The binder covers a surface of loops and strands on a JAB domain-containing protein from the TACK group, where exposed hydrophobic side chains lie among backbone groups and a few charges. All structures and changes in binding described here come from computation, not measurement.

Target: MKIYFCENVLYSLLSYARDMHPREIFLLLRGKRFRDGFLIYEFLFPPLTTLGKGFVSFNPSMIPIDLTIIGSLHSHPSGILEPSVEDYSGMYGVIMVIIAYPYNGVDCIAVFDKDGRHVHFEVVESSKC

Starting minibinder, 63 residues: MEKEMRAIVREVARMLREGKLNEEEALKYISRELQRRFPGLDDDDVDILAHQMLQLAEMLAAQ

Computed backbone of the complex, before any changes:
């Protein structure tokens, strides 16, 4: 399985994480089948509880069950591109995307599957989205 | 379809709390129910939905 990011979506996410730093962000990712994997073309802000200040706490009744929601994304103000054990409890869908300080580009992004394995990703020109 | 999926999530959450299913068994149960109730879903669609539903059931069970 391979992940493709629409360029404008990816740079919007990096910009948003940078604006919120040092606060963590958490988002859901919309994808569609594309080549040998999924193309991420949109993101959603899920409703979070008051406990969302550094870890994810959802109202399960408000999170959509939806084929287009293929994963989640959160930021690491620490700059560490590796998941913690706690990160998996907040995962939604089949991939987890981590973006890390300083949020400057693809070197600040990592994608993991539900087994904790790295997933290869590419950036796709917005015209192909 | 969403109402039926939410009902399955609540059922699985109860079984997880009661120790009647582990995570692997719950995923298998959800996948089979999706295939039975919604035969038009292919294997990849079932995998995406079942993983979402398991994650929601785990959140409910932890409450």
């Amino acid at each position: 399985m391979k992940i493709y990011f629409c360029e404008n979506v990816l740079y919007s996410l990096l910009s948003y994480a940078r604006d919120m730093h040092p606060r963590e962000i958490f988002l859901l990712l919309r994808g569609k089948r594309f080549r040998d994997g999924f193309l991420i073309y949109e993101f959603l802000f899920p409703p979070l509880t008051t406990l969302g200040k550094g870890f994810v706490s959802f109202n399960p009744s408000m999170i959509p069950i939806d084929l287009t929601i293929i994963g989640s994304l959160h930021s690491h103000p620490s700059g560490i591109l590796e998941p913690s054990v706690e990160d998996y409890s907040g995962m939604y869908g089949v991939i987890m995307v981590i973006i890390a300080y300083p949020y400057n580009g693809v070197d600040c992004i990592a994608v993991f599957d539900k087994d904790g394995r790295h997933v290869h990703f590419e950036v796709v020109e917005s015209s192909k989205c | 379809m969403e109402k039926e999926m939410r009902a399955i999530v609540r059922e699985v959450a109860r079984m997880l709390r009661e120790g009647k299913l582990n995570e692997e068994e719950a995923l298998k149960y959800i996948s089979r129910e999706l295939q039975r109730r919604f035969p038009g879903l292919d294997d990849d669609d079932v995998d995406i939905l079942a993983h979402q539903m398991l994650q929601l059931a785990e959140m409910l069970a932890a409450q």

Binder helix 3 supplies most of the starting interface, helped by M5 and R6 on helix 1 and D42 in a loop. Each mutant is built on the incumbent, the best design so far, and compared with it. Mutations are always in the binder, and target residues are identified as such.

Q: If L49Y/L56T were adopted, would it be worth keeping?

A: No, predicted binding declines. On helix 3, Y49 still lies against target I65 and L67. L56, however, spans target P60, I63, I65 and Y92, whereas threonine reaches only the proline. The shorter, more polar side chain probably leaves this hydrophobic patch underfilled.

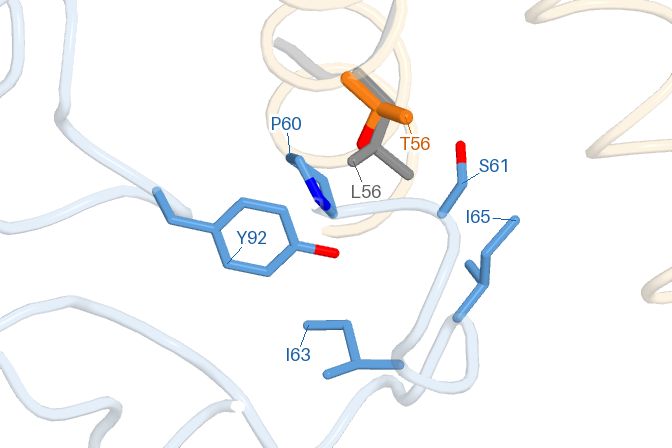
L56T beside target P60, I63, I65 and Y92, with the old side chain gray, the new one orange and target residues blue. Throughout, dashed lines are the polar contacts of just the one model drawn; the description keeps to bonds found in a majority of the models.

Q: How does I48A/Q55R affect binding?

A: Unfavourably: modelled binding suffers. On helix 3, I48 rests on target F38 and L67, but alanine only grazes the latter. R55 keeps its packing against target Y92 and still hydrogen-bonds to the backbone. Lost hydrophobic bulk is a plausible cause, though D42 also loses its salt bridge to target R33.

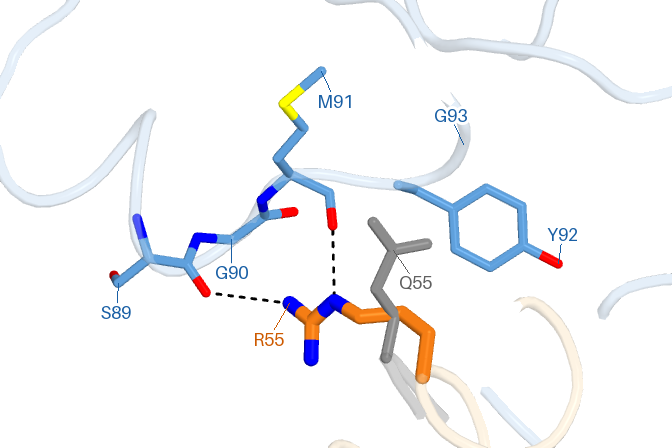
Q55R beside target S89, M91, Y92 and G93.

Q: Would M5Y/L49Y bind any differently from the incumbent?

A: Yes, far more weakly, by prediction. M5 and L49 both contact target I65, so paired aromatic rings might crowd it. The mutant cannot be placed reliably on the target, which leaves that a conjecture.

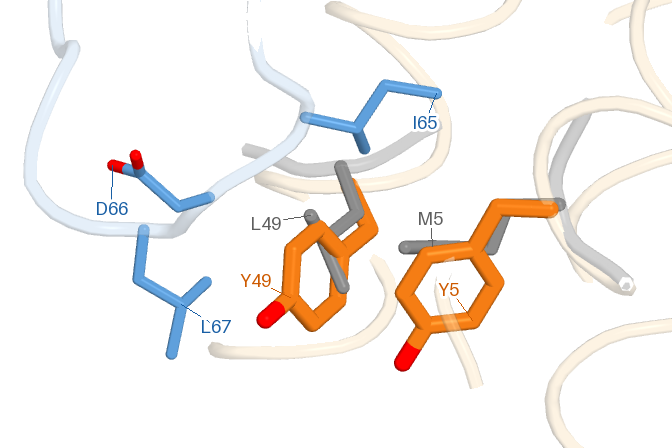
M5Y/L49Y around target I65, D66 and L67.

Q: Would D42L/I48M be worth adopting?

A: No, computed binding falls. Uncharged L42 cannot replace the salt bridge from D42 to target R33. M48 retains target F38 and L67 and adds I70, but that extra packing apparently does not offset the losses, which include H51's contact with target K114.

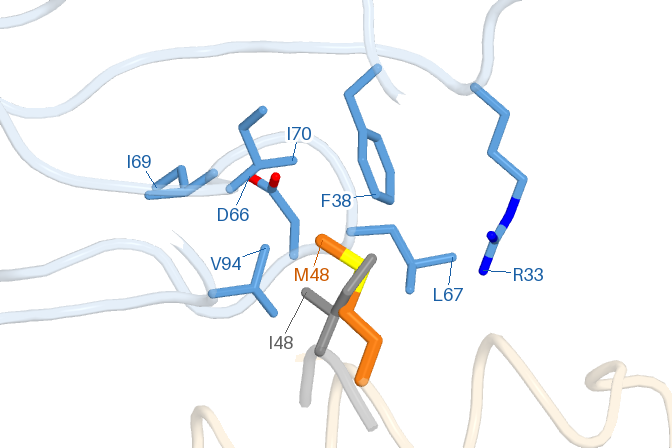
I48M among target F38, L67 and I70.

Q: What is the effect of D47N/H51D?

A: It is unfavourable for predicted binding. On helix 3, D51 replaces histidine's packing against target K114 with a salt bridge, while N47 gives up a faint contact with target V94. The new charge pair looks helpful, so the contacts do not explain the decline.

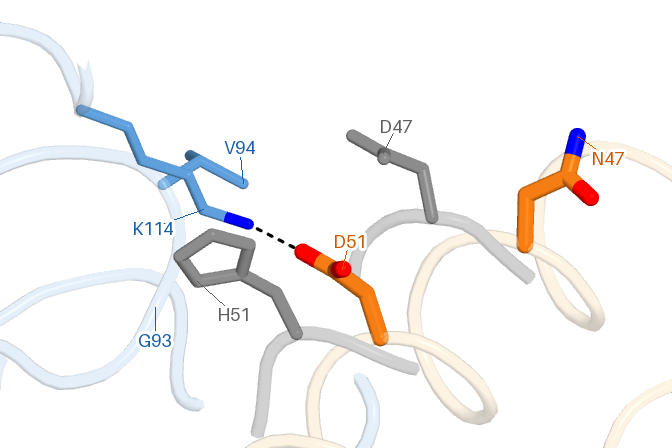
D47N/H51D near target G93, V94 and K114.

Q: Would I48V/Q52W change how strongly the binder holds on?

A: Yes, it is expected to bind far more weakly, and no dependable structure emerges. In the incumbent, Q52 on helix 3 hydrogen-bonds to the backbone of target D66 and I69. Bulky tryptophan probably cannot reproduce that geometry, and valine offers target F38 and L67 less surface.

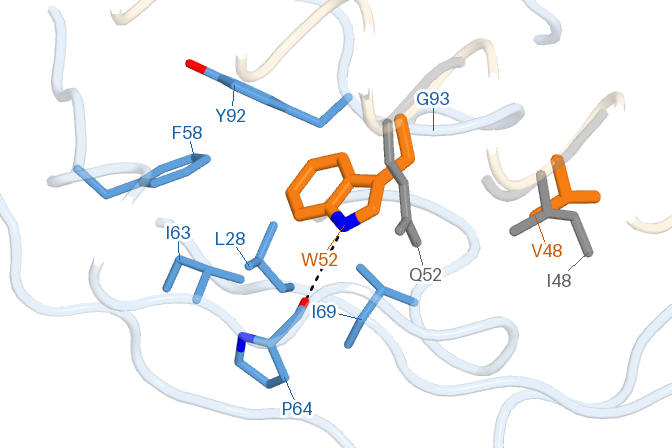
I48V/Q52W with target I63, I69 and Y92.

Q: If E2D/L49A were made, should it stay?

A: No, modelled binding weakens. Position 2, on helix 1, only brushes target I65 with either acid. The likelier cause is alanine at 49, which reduces leucine's packing against target I65 and L67 to a marginal touch on the latter.

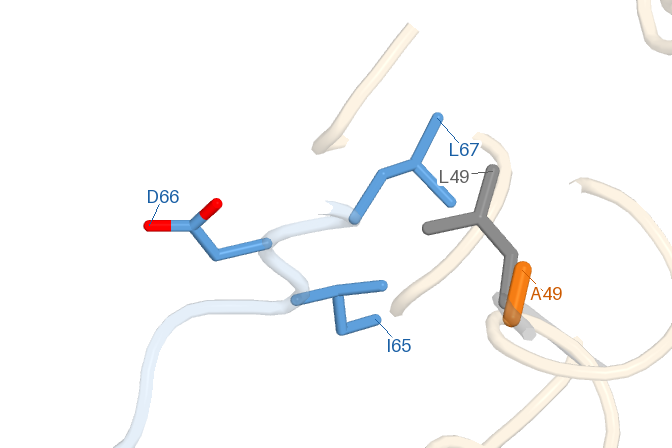
L49A beside target I65, D66 and L67.

Q: How would you characterise the effect of D45E/L56F?

A: Strongly unfavourable in the prediction, with no trustworthy binding arrangement. D45, on helix 3, pairs with target R33 and rests on target L67. Glutamate's extra length may upset that fit, or phenylalanine may be too large and rigid for the site L56 fills.

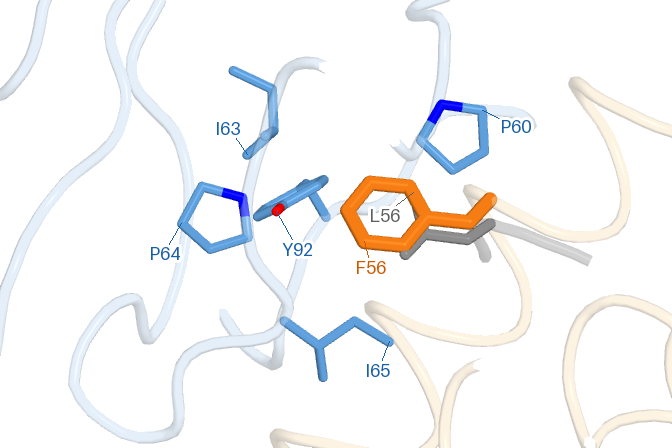
L56F among target P60, I63, I65 and Y92.

Q: Would M5Y/L56M leave binding any different?

A: No, predicted binding is essentially the same, and the starting design remains the incumbent. Y5 keeps target I65, and flexible, hydrophobic M56 keeps all of leucine's partners. Tyrosine at 5 can therefore be accommodated, suggesting that the steep fall with M5Y/L49Y depends on the combination.

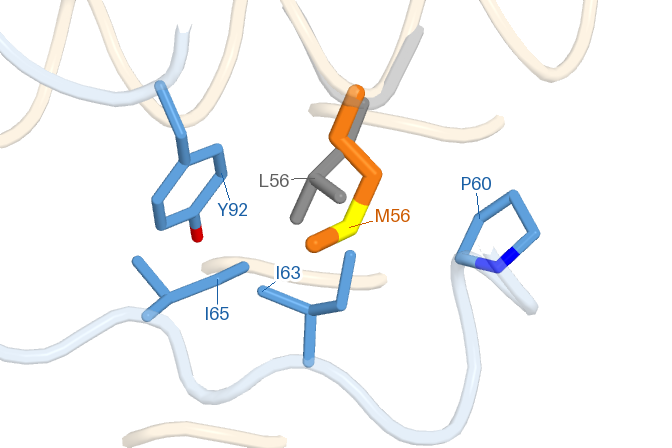
L56M among target P60, I63, I65 and Y92.

Q: Is H51S/L60A worth keeping?

A: Yes, computed binding improves, and this mutant becomes the incumbent. S51 leaves target K114 to sit against target G93 and hydrogen-bond to its backbone, while Q55 exchanges its own bond there for one to target S89. A60, on helix 3, nearly loses contact with target P60. A small hydroxyl side chain plausibly suits the exposed backbone, though neither mutation is tested alone.

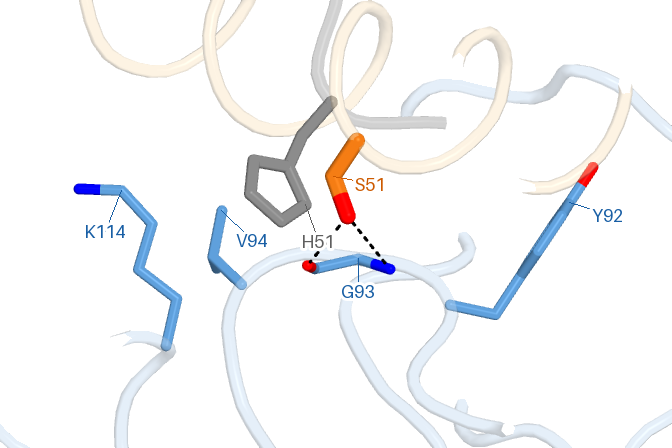
H51S near target G93 and K114.

Q: What does L49S/Q52N do to binding?

A: Predicted binding suffers greatly, and the binder's placement becomes uncertain. Serine presumably removes hydrophobic cover from target L67, while the shorter asparagine may fail to span the backbone of target D66 and I69 as glutamine does.

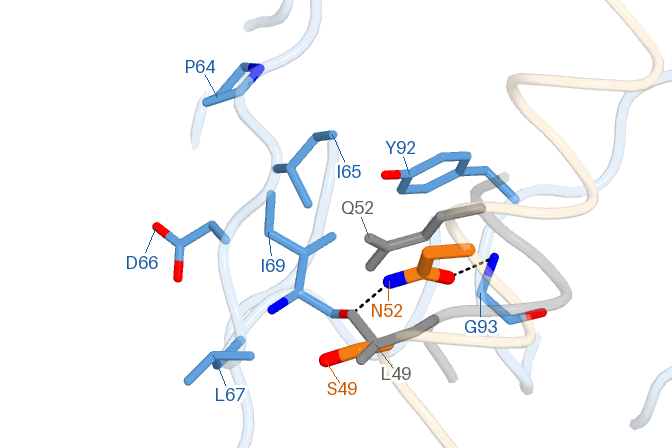
L49S/Q52N beside target D66, L67, I69 and Y92.

Q: Would I48N/M53F bind differently from the incumbent?

A: Yes, far more weakly in the model, with no reliable structure to inspect. Asparagine puts a polar amide where I48 meets hydrophobic target F38, L67 and V94. Further along helix 3, phenylalanine may fit target I65 less easily than pliable M53.

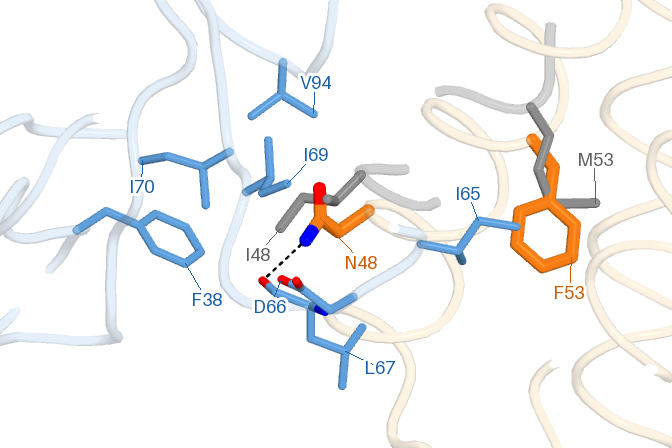
I48N/M53F near target F38, I65, L67 and V94.

Q: If D42G/S51G were adopted, would it earn its place?

A: No, expected binding declines. Neither glycine holds a lasting contact, so the salt bridge to target R33 and serine's bond to target G93 disappear. Q55 regains a bond to that backbone, apparently without making up the difference. Glycine may also loosen helix 3.

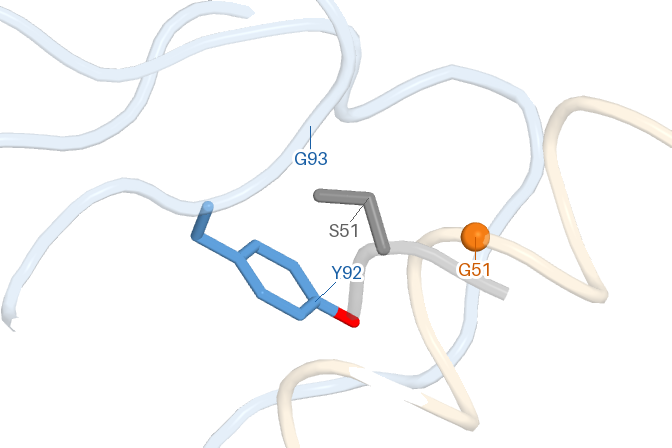
S51G beside target Y92 and G93.

Q: How does D44I/L56K affect binding?

A: Favourably: predicted binding improves, making this the incumbent. Early in helix 3, I44 trades a salt bridge with target R33 for hydrophobic contact with target F38. K56 hydrogen-bonds to the backbone of target P60 and I63, taking over from R6, but loses target Y92. Either mutation could account for the gain.

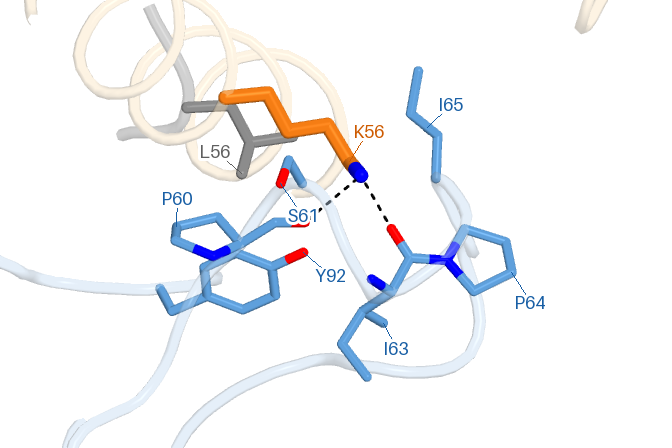
L56K among target P60, I63, I65 and Y92.

Q: Would L27Y/K56L alter the strength of binding?

A: Yes, modelled binding is stronger, and both mutations are carried forward. Leucine again fills the patch of target P60, I63, I65 and Y92, and R6 recovers its backbone bonds. Y27, on helix 2, only skims target K114. The restored partnership of L56 and R6 seems the likelier explanation, though it is not isolated.

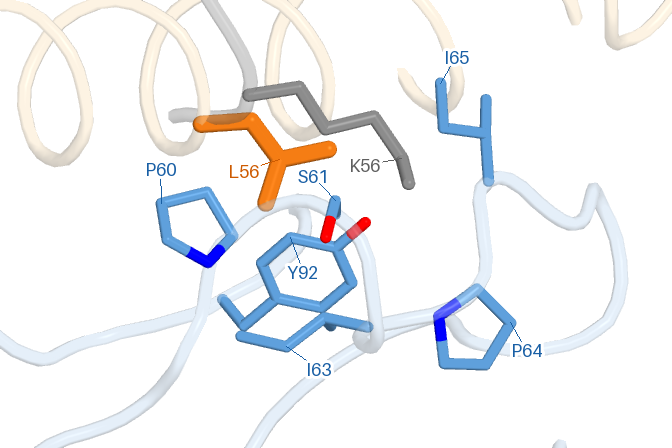
K56L among target P60, I63, I65 and Y92.

Q: Would Q52N/L56I be worth retaining?

A: No, computed binding drops. N52 bonds to the backbone of target I69 and G93 but no longer D66, and I56 loses target Y92. Shorter reach at 52 and altered branching at 56 may both matter, despite the similar chemistry.

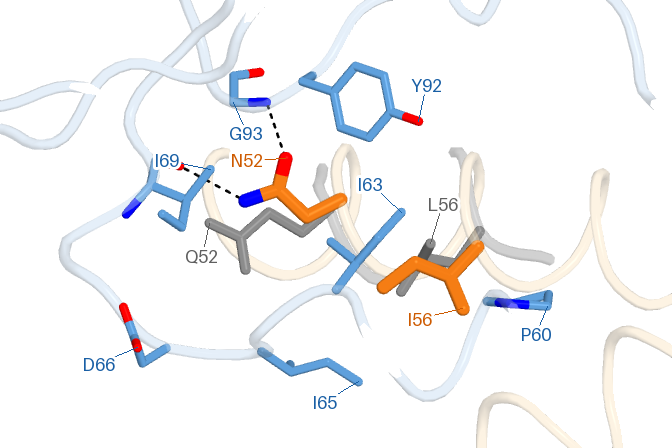
Q52N/L56I with target D66, I69, Y92 and G93.

Q: What is the effect of I44Y/L56K?

A: Unfavourable: predicted binding suffers. Y44 keeps target R33 and F38 and adds M1, while K56 again loses target Y92 and displaces R6's bonds. This suggests that the earlier gain with D44I/L56K owes more to isoleucine, although tyrosine could carry its own cost here.

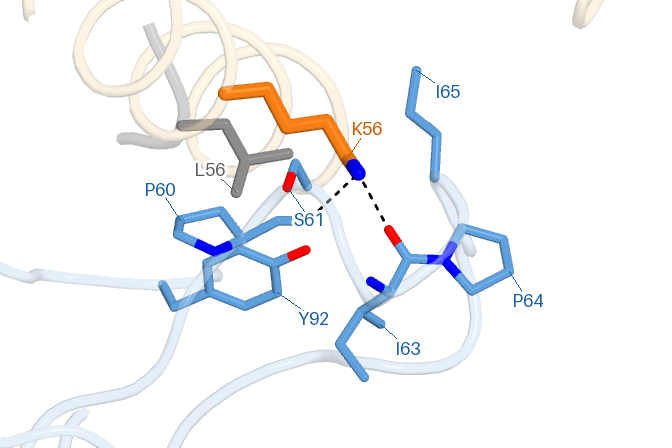
L56K beside target P60, I63, I65 and Y92.

The best design overall carries L27Y/D44I/H51S/L60A and is predicted to bind far better than the start.

Final design: MEKEMRAIVREVARMLREGKLNEEEAYKYISRELQRRFPGLDDIDVDILASQMLQLAEMAAAQ

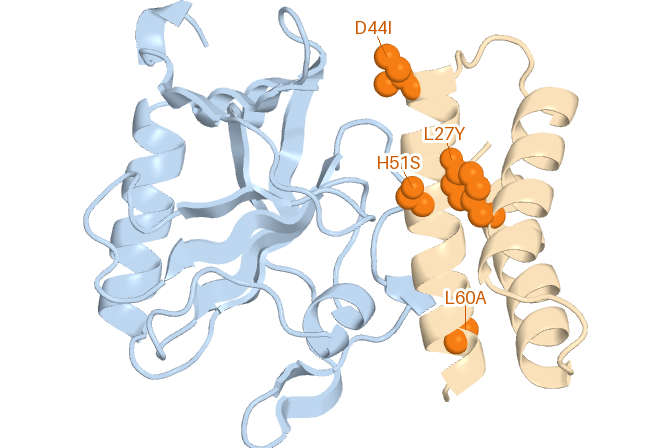
The final complex, with the target pale blue, the binder pale orange and the L27Y/D44I/H51S/L60A side chains as orange spheres.

The predictions favor a helix that lays medium-sized hydrophobic side chains along this target: L56 against target P60, I63, I65 and Y92, I48 against target F38 and L67, and L49 against target L67, with M5 and M53 covering target I65. Methionine appears acceptable at 56. Isoleucine at 44 extends this face over target F38, though it arrives with a partner mutation, as do Y27 and A60, which contribute little direct contact.

The favored polar residues have the reach to meet exposed backbone: Q52 for target D66 and I69, R6 for target P60 and I63, and Q55 for target G93. Serine appears to suit 51, bonding to target G93 or, in the final design, K114. Acids complement the basic edges, with D42 and D45 at target R33 and D47 at target K114.

Since the mutations come in pairs, the cautions are inferences. The predictions argue against small or polar residues at 48 and 49, replacing Q52, removing the charge at 42, putting beta-branched or aromatic residues at 56, and placing tyrosines at both 5 and 49.